# Antibody Fv mutations against Fibrobacter pyridoxamine 5'-phosphate oxidase

The target was pyridoxamine 5'-phosphate oxidase from Fibrobacter: MSFIDDMFSPHPQRDEVLFAVVSGGNWGRLPSGYVLCSDGRIYLYKKATLNTSWNLLGTNSKMAEEVAELIKVNDNRISALPEDTFCQGITDGCFTEILFSGKHCVSYMIEHCPDTEEIIFWHNEIVRCIREYGYLQDYPLLERRS

Starting Fv, with VH and VL each numbered sequentially: VH: EVQLQESGPSLVKPSQTLSLTCSVTGDSVTDDKWSWIRKFPGNKLEYMGYILPNGSTGYHPSLKSRISITRDTSKNQYYLQLNSVTTEDTATYYCASLRLDVWGAGTTVTVSS VL: DIVLTQSPATLSVTPGDSVSLSCRASQSIFNALHWYQQKSHESPRLLIKYASALHSGIPSRFSGSGSGTDFTLSINSVETEDFGMYFCQQSFNELPTFGGGTKLEIK

This is the structural model for those sequences.
Amino acid sequence: MSFIDDMFSPHPQRDEVLFAVVSGGNWGRLPSGYVLCSDGRIYLYKKATLNTSWNLLGTNSKMAEEVAELIKVNDNRISALPEDTFCQGITDGCFTEILFSGKHCVSYMIEHCPDTEEIIFWHNEIVRCIREYGYLQDYPLLERRS
Amino acid sequence: EVQLQESGPSLVKPSQTLSLTCSVTGDSVTDDKWSWIRKFPGNKLEYMGYILPNGSTGYHPSLKSRISITRDTSKNQYYLQLNSVTTEDTATYYCASLRLDVWGAGTTVTVSS
Amino acid sequence: DIVLTQSPATLSVTPGDSVSLSCRASQSIFNALHWYQQKSHESPRLLIKYASALHSGIPSRFSGSGSGTDFTLSINSVETEDFGMYFCQQSFNELPTFGGGTKLEIK
Repeated sequence: MSFIDDMFSPHPQRDEVLFAVVSGGNWGRLPSGYVLCSDGRIYLYKKATLNTSWNLLGTNSKMAEEVAELIKVNDNRISALPEDTFCQGITDGCFTEILFSGKHCVSYMIEHCPDTEEIIFWHNEIVRCIREYGYLQDYPLLERRS
Repeated sequence: EVQLQESGPSLVKPSQTLSLTCSVTGDSVTDDKWSWIRKFPGNKLEYMGYILPNGSTGYHPSLKSRISITRDTSKNQYYLQLNSVTTEDTATYYCASLRLDVWGAGTTVTVSS
Repeated sequence: DIVLTQSPATLSVTPGDSVSLSCRASQSIFNALHWYQQKSHESPRLLIKYASALHSGIPSRFSGSGSGTDFTLSINSVETEDFGMYFCQQSFNELPTFGGGTKLEIK
């Protein structure tokens, strides 16, 4: 199941997206996350039982250009990230899906699996960049766990 | 073209507060992450801290009790304040944007009685 | 706290020599390692981003390599304008740290 594919059903279109993070889990935890578009629009996304909300936080093309350059310069490492990572033996965990431009990573219990260290690093680098422009301040960075 | 220029005293007495100004031209002080970095005698660099577009700051842990970075958006400037200086604070002080790779020329501050 | 150890501390060479400068991190930082040059009486300038990406306007005689903990800056055929200090800097953590520097000087 892919929260990211469901999220883009009306708008924004997937080809407009530069970076996206969507998390969700078992019963009672509906998908939510944030999306940065190539033109600099940054949204919060939250799916609720009766509604889906897209909250535009702002638009900053300089921020999007910096994120795009970070991904471009490091394409050799980002494109090689594992597409699917899963911690075994956990049945009530959380999925995290991350889109790095054209690269889609799906992780079950992302902070616990050893193969997610570099996925977490690149996520956090992009979020730090976004935070420097004043967005996502209340969203914690991912922590690596062993 | 973005340019940075430091200004402030070249001599400060021990126990006083060191105050430096960075004047920013070609960009808004609210549009980037702005840093203070110093170089000690012996050519060692230390990253001191930053101020973000939203006004949030971060500081080197060894300086956290005595450093303050602030800004004035109307003057397009940001500032370093370092309290209770000692001779170990003698250094060349730079304002910088690491993202843009733009540095001021540096200002040498000597802490001496 | 991530410590960057640069070696050698001083490297004396003749123009035309090719040299390599080392930076070692106290933990893996993937490729989040950048190289700066500072000539006498000048401000630092960026040479290499993310271990190996040459910054715009930097001569191609500069190159960088490495990943994890061990990083190298190479200068092919040193020119007289290349003498000065070289620093590595990590961006793995929220607050950067710099290496202790390598002085490149004329023999």

All structures and binding effects here were predicted by computation, not measured in a laboratory.

## Aspartate in place of VH Arg99

VH Arg99, in CDR-H3, lay against target Glu66 in a salt bridge. Seemingly, the aspartate variant's predicted affinity was far lower than the starting design's. No reliable pose emerged; the reversed charge probably repelled the glutamate.

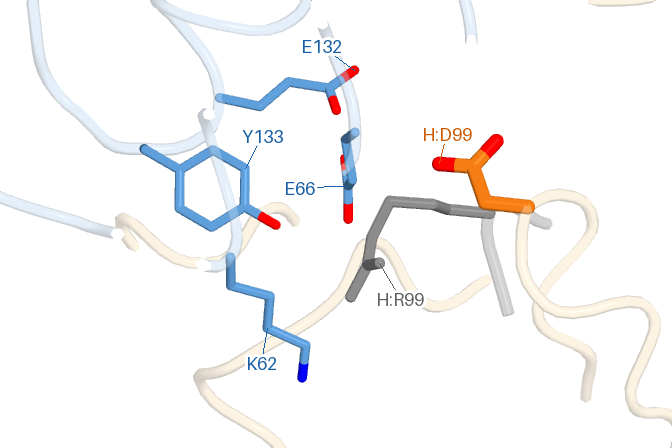
Aspartate (orange) in place of VH Arg99 (gray), with target Lys62, Glu66, Glu132 and Tyr133 (blue). The close-ups each come from a single predicted structure, whose polar contacts are dashed; some don't hold up in repeat predictions, and the text doesn't count them.

## Glutamine in place of VH Arg99

Glutamine offered a neutral, polar substitute for the arginine paired with target Glu66. This form was predicted to grip far less tightly than the running best. Its placement was uncertain, but avoiding repulsion was apparently not enough.

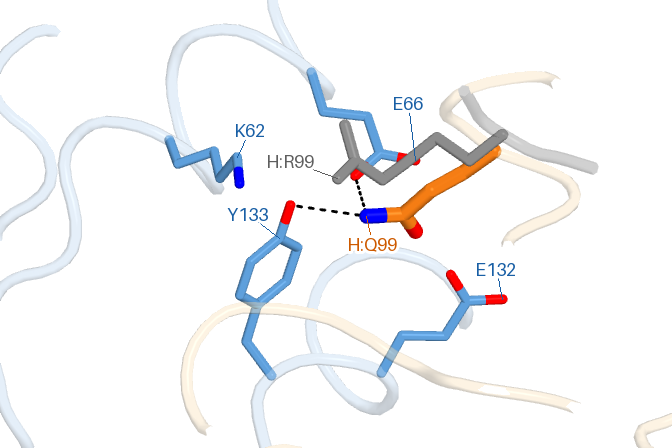
Glutamine in place of VH Arg99, with target Lys62, Glu66, Glu132 and Tyr133.

## Alanine in place of VH Arg99

Alanine cut the same side chain back to a methyl group. What this did to modelled binding was weaken it greatly, leaving no dependable pose. All three replacements suggested that target Glu66 needed a positive partner.

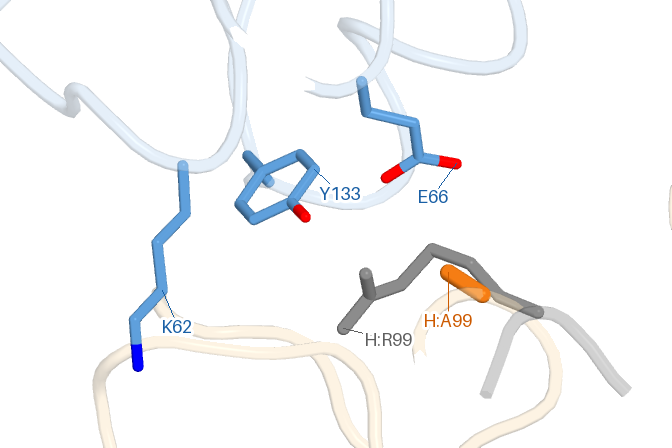
Alanine in place of VH Arg99, with target Lys62, Glu66 and Tyr133.

## Glutamate in place of VH Asp31

VH Asp31, in CDR-H1, only grazed target Lys62 and Tyr133. With glutamate, computed affinity showed no real departure from the running best. The longer acid touched both just as lightly, and aspartate stayed.

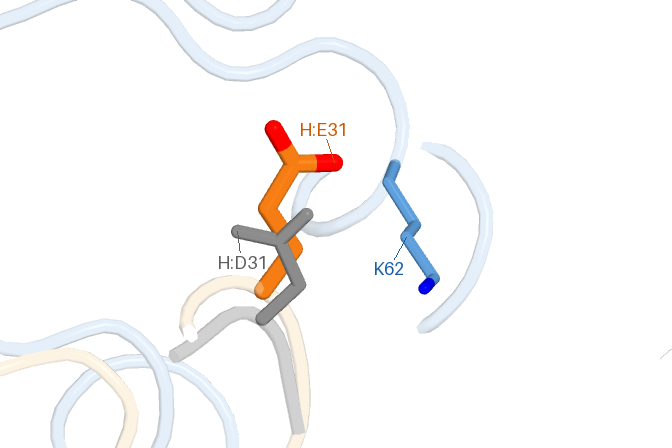
Glutamate in place of VH Asp31, with target Lys62.

## Phenylalanine in place of VL Tyr50

VL Tyr50, in CDR-L2, rested against target Val73, Asn74 and Trp122. The phenylalanine variant's predicted affinity was far lower, and it could not be placed with confidence. Only the hydroxyl had gone, implying a polar role that the starting contacts did not reveal.

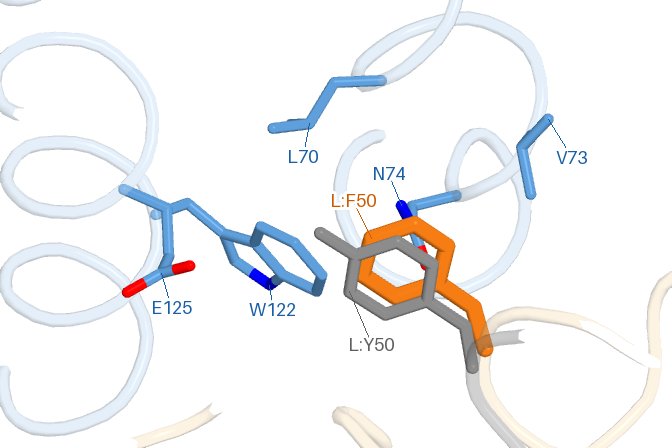
Phenylalanine in place of VL Tyr50, with target Val73, Asn74, Trp122 and Glu125.

## Phenylalanine in place of VH Lys33

VH Lys33, in CDR-H1, ran alongside target Glu132 and formed a salt bridge with it. The phenylalanine form was expected to grip far less tightly. No convincing pose was found, plausibly because a bulky, neutral ring could not replace the charge pair.

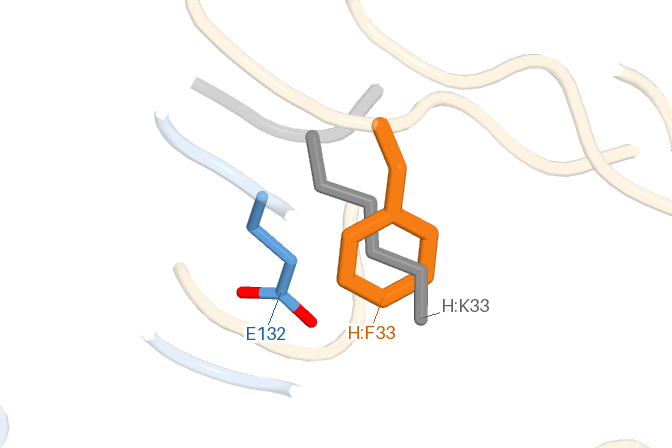
Phenylalanine in place of VH Lys33, with target Glu132.

## Threonine in place of VL Tyr50

Threonine offered a hydroxyl without the ring that met target Val73, Asn74 and Trp122. The mutation sharply weakened predicted binding and left the complex unresolved. Such a short side chain presumably lacked tyrosine's reach and packing surface.

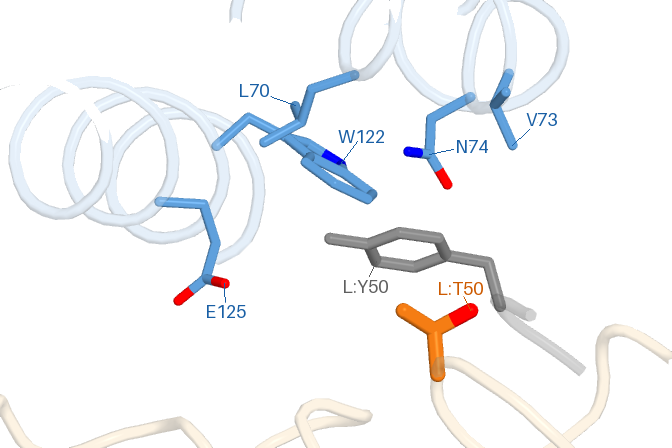
Threonine in place of VL Tyr50, with target Val73, Asn74 and Trp122.

## Histidine in place of VL Phe30

VL Phe30, in CDR-L1, contacted target Glu117, Glu118 and Phe121. With histidine, computed affinity improved, and this variant became the running best.

Histidine touched target Arg77, Glu118, Phe121 and Trp122 and hydrogen-bonded to Glu118, so a polar ring seemed to suit this partly charged patch. Elsewhere, VH Asp31 settled against target Lys62 and VL Lys49 gained a salt bridge to target Glu69, while VL Ala32 left target Phe121.

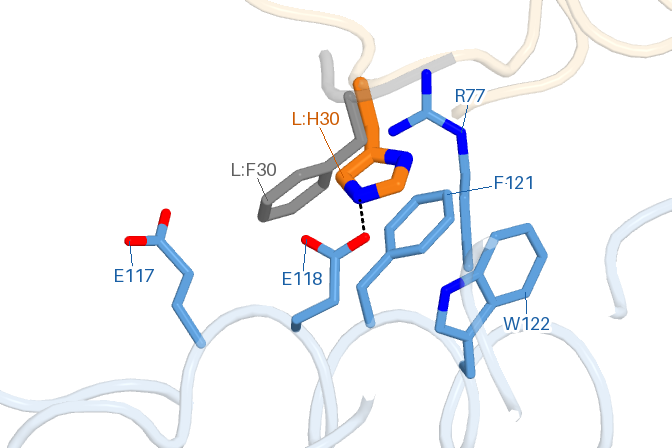
Histidine in place of VL Phe30, with target Arg77, Glu118, Phe121 and Trp122.

## Lysine in place of VL Asn31

VL Asn31, in CDR-L1, hydrogen-bonded to target Asn74 and leaned on target Arg77 and Trp122. The lysine variant's predicted affinity was far below the running best's. No trustworthy pose resulted; a long cation may have been repelled by that arginine.

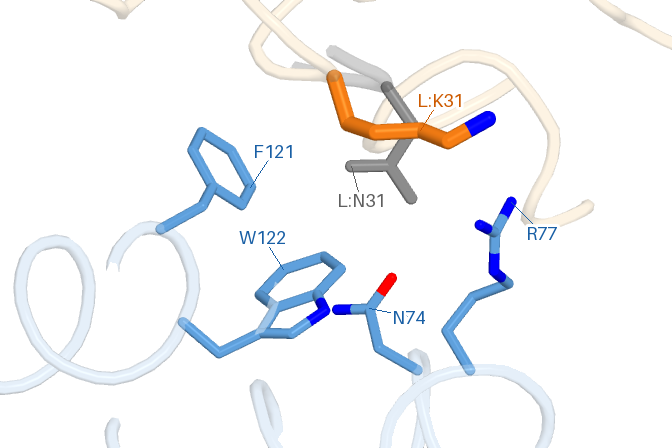
Lysine in place of VL Asn31, with target Asn74, Arg77 and Trp122.

## Histidine in place of VL Lys49

VL Lys49, a framework residue, held the new salt bridge to target Glu69. The histidine form gripped less tightly in the prediction. It touched target Val73 instead, probably being too short and too weakly charged to keep the bridge.

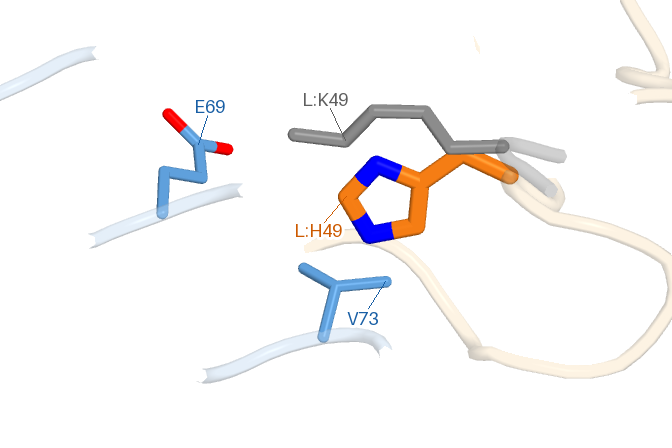
Histidine in place of VL Lys49, with target Glu69 and Val73.

## Valine in place of VH Pro53

VH Pro53, in CDR-H2, sat against target Glu132. Valine strengthened modelled binding and joined VL His30 in the running best. It packed against target Tyr133, which also gained a hydrogen bond with VH Arg99. Removing proline's constraint may have let the loop fit that tyrosine better.

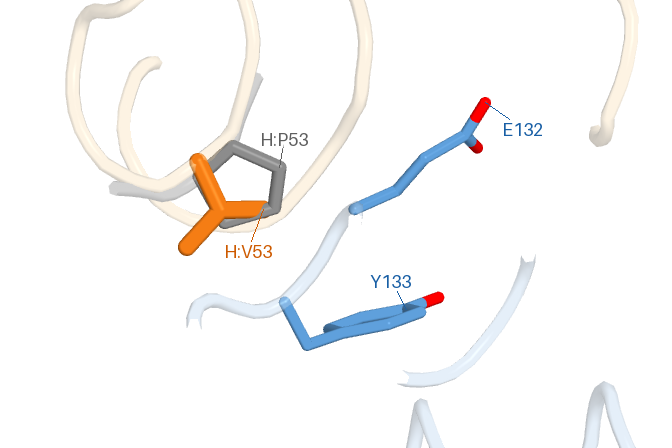
Valine in place of VH Pro53, with target Glu132 and Tyr133.

## Arginine in place of VL Tyr50

VL Tyr50 now contacted target Val73 and Asn74. With arginine, computed affinity declined steeply, and the pose was unreliable. Despite nearby target glutamates, a flexible cation apparently could not stand in for a hydroxyl-bearing ring.

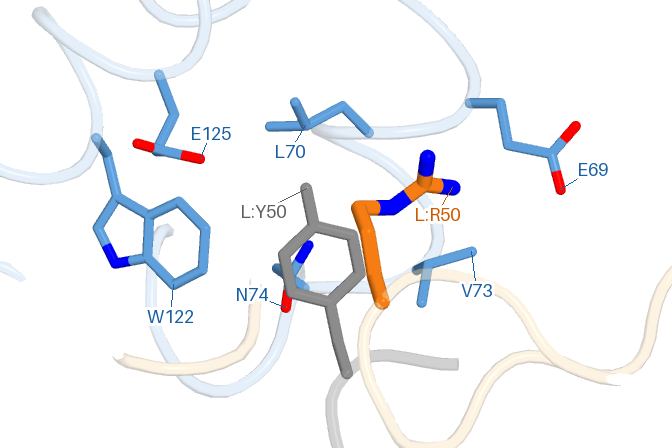
Arginine in place of VL Tyr50, with target Glu69, Val73, Asn74 and Glu125.

## Methionine in place of VL Asn31

VL Asn31 still met target Asn74, Arg77 and Trp122. The methionine variant's predicted affinity was about the same, so asparagine stayed.

Methionine spread across target Arg77, Glu118, Phe121 and Trp122, and VL Ala32 and Tyr50 gained packing. However, hydrogen bonds to target Asn74, Glu118 (from VL His30) and Tyr133 (from VH Arg99) disappeared, perhaps cancelling the gain.

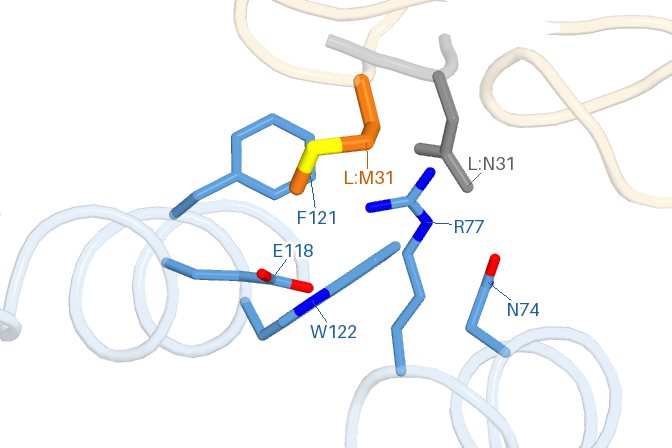
Methionine in place of VL Asn31, with target Asn74, Arg77, Glu118, Phe121 and Trp122.

## Valine in place of VH Leu52

VH Leu52, in CDR-H2, pressed against target Glu132. The valine form was predicted to grip less tightly. Valine still reached that glutamate, and VH Asn54 newly met target Gly134, so the contacts did not explain the decline.

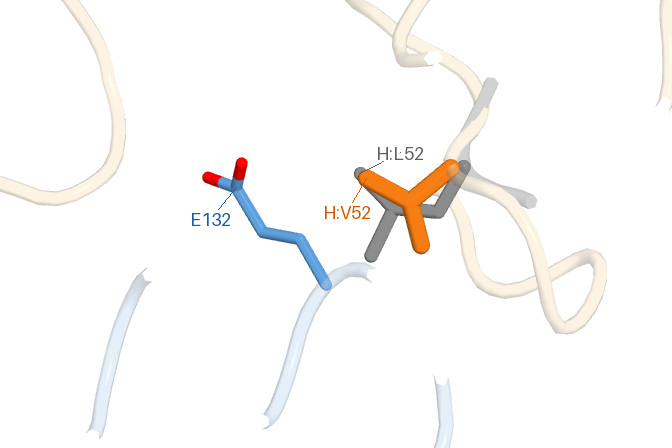
Valine in place of VH Leu52, with target Glu132.

## Phenylalanine in place of VH Val53

VH Val53 lay against target Tyr133. What phenylalanine did to computed binding was weaken it greatly. The ring touched both target Glu132 and Tyr133, but VH Arg99 ended up near the likewise positive target Lys62. The added bulk may have shifted the interface into that repulsion.

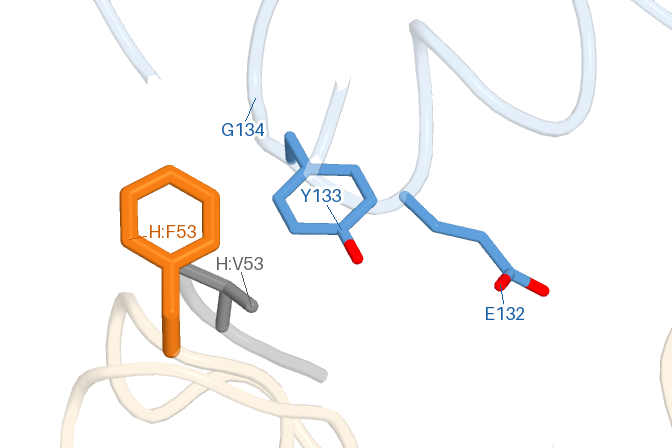
Phenylalanine in place of VH Val53, with target Glu132, Tyr133 and Gly134.

## Glutamine in place of VL His30

VL His30 contacted target Arg77, Phe121 and Trp122 and hydrogen-bonded to target Glu118. With glutamine, predicted affinity hardly departed from the running best, and histidine stayed.

Glutamine kept only target Phe121. In possible compensation, VL Ala32 regained that ring, while VL Tyr50 reached target Leu70 and hydrogen-bonded to target Glu125.

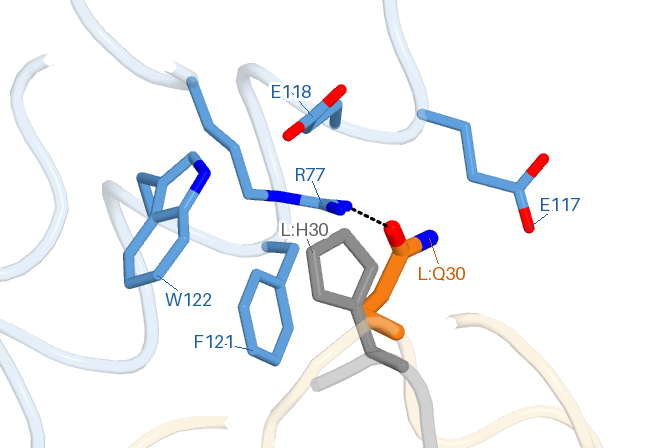
Glutamine in place of VL His30, with target Arg77, Glu118, Phe121 and Trp122.

## Serine in place of VL Asn31

Serine shortened the side chain that hydrogen-bonded to target Asn74 and touched target Arg77 and Trp122. This variant's predicted affinity was higher, making it the running best.

Serine kept only the arginine contact, but VL Ala32 met target Phe121, and VL Tyr50 gained a backbone hydrogen bond with target Arg77 and a hydrogen bond to target Glu125. The smaller residue may have let its neighbours settle closer. That apparently outweighed three lost contacts: VH Arg99's hydrogen bond to target Tyr133, VL His30's packing against target Trp122, and VL Tyr50's against target Val73.

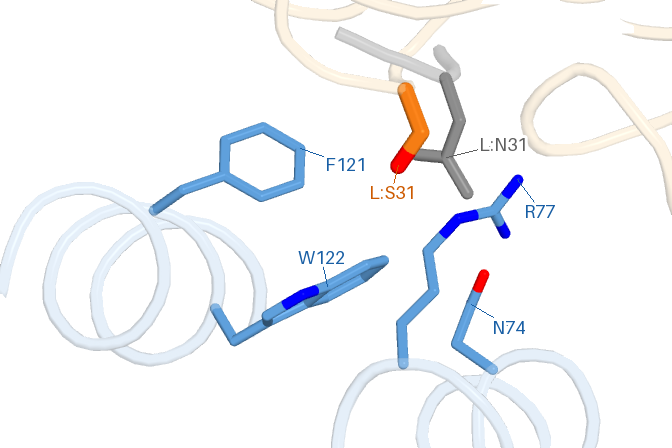
Serine in place of VL Asn31, with target Asn74, Arg77, Phe121 and Trp122.

## VH Val53, VL His30 and VL Ser31 together

The overall best carried these three mutations. It had a confidently modelled interface and was predicted to bind far better than the start.

Final sequence: VH: EVQLQESGPSLVKPSQTLSLTCSVTGDSVTDDKWSWIRKFPGNKLEYMGYILVNGSTGYHPSLKSRISITRDTSKNQYYLQLNSVTTEDTATYYCASLRLDVWGAGTTVTVSS VL: DIVLTQSPATLSVTPGDSVSLSCRASQSIHSALHWYQQKSHESPRLLIKYASALHSGIPSRFSGSGSGTDFTLSINSVETEDFGMYFCQQSFNELPTFGGGTKLEIK

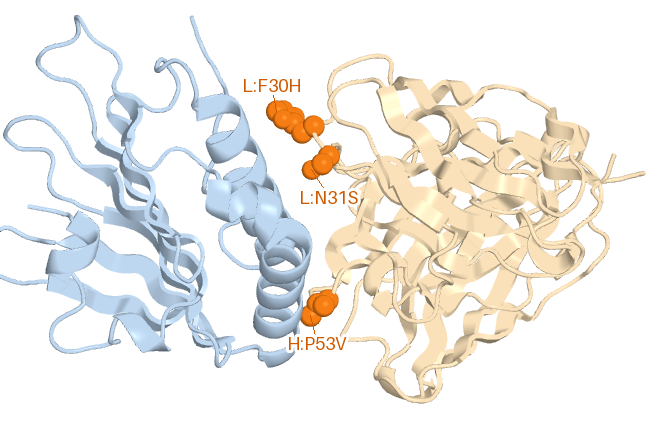
The final complex, with the target pale blue, the binder pale orange and the mutated side chains as orange spheres.

The predictions favored matching the charges on the target's helices: VH Arg99 with target Glu66, VH Lys33 with target Glu132, and VL Lys49 with target Glu69. VH Asp27 and Asp31 paired with target Lys62, though their charge was never varied. Tyrosine was strongly preferred at VL position 50, seemingly for both ring and hydroxyl. Around target Arg77 and Phe121, the predictions favored polar histidine or glutamine at VL position 30 and a small serine at 31. Near target Glu132 and Tyr133, they favored aliphatic VH Leu52 and Val53.

They disfavored removing any of the three positive partners, replacing VL Tyr50, putting lysine beside target Arg77, shortening VH Leu52, or placing a bulky ring at VH position 53.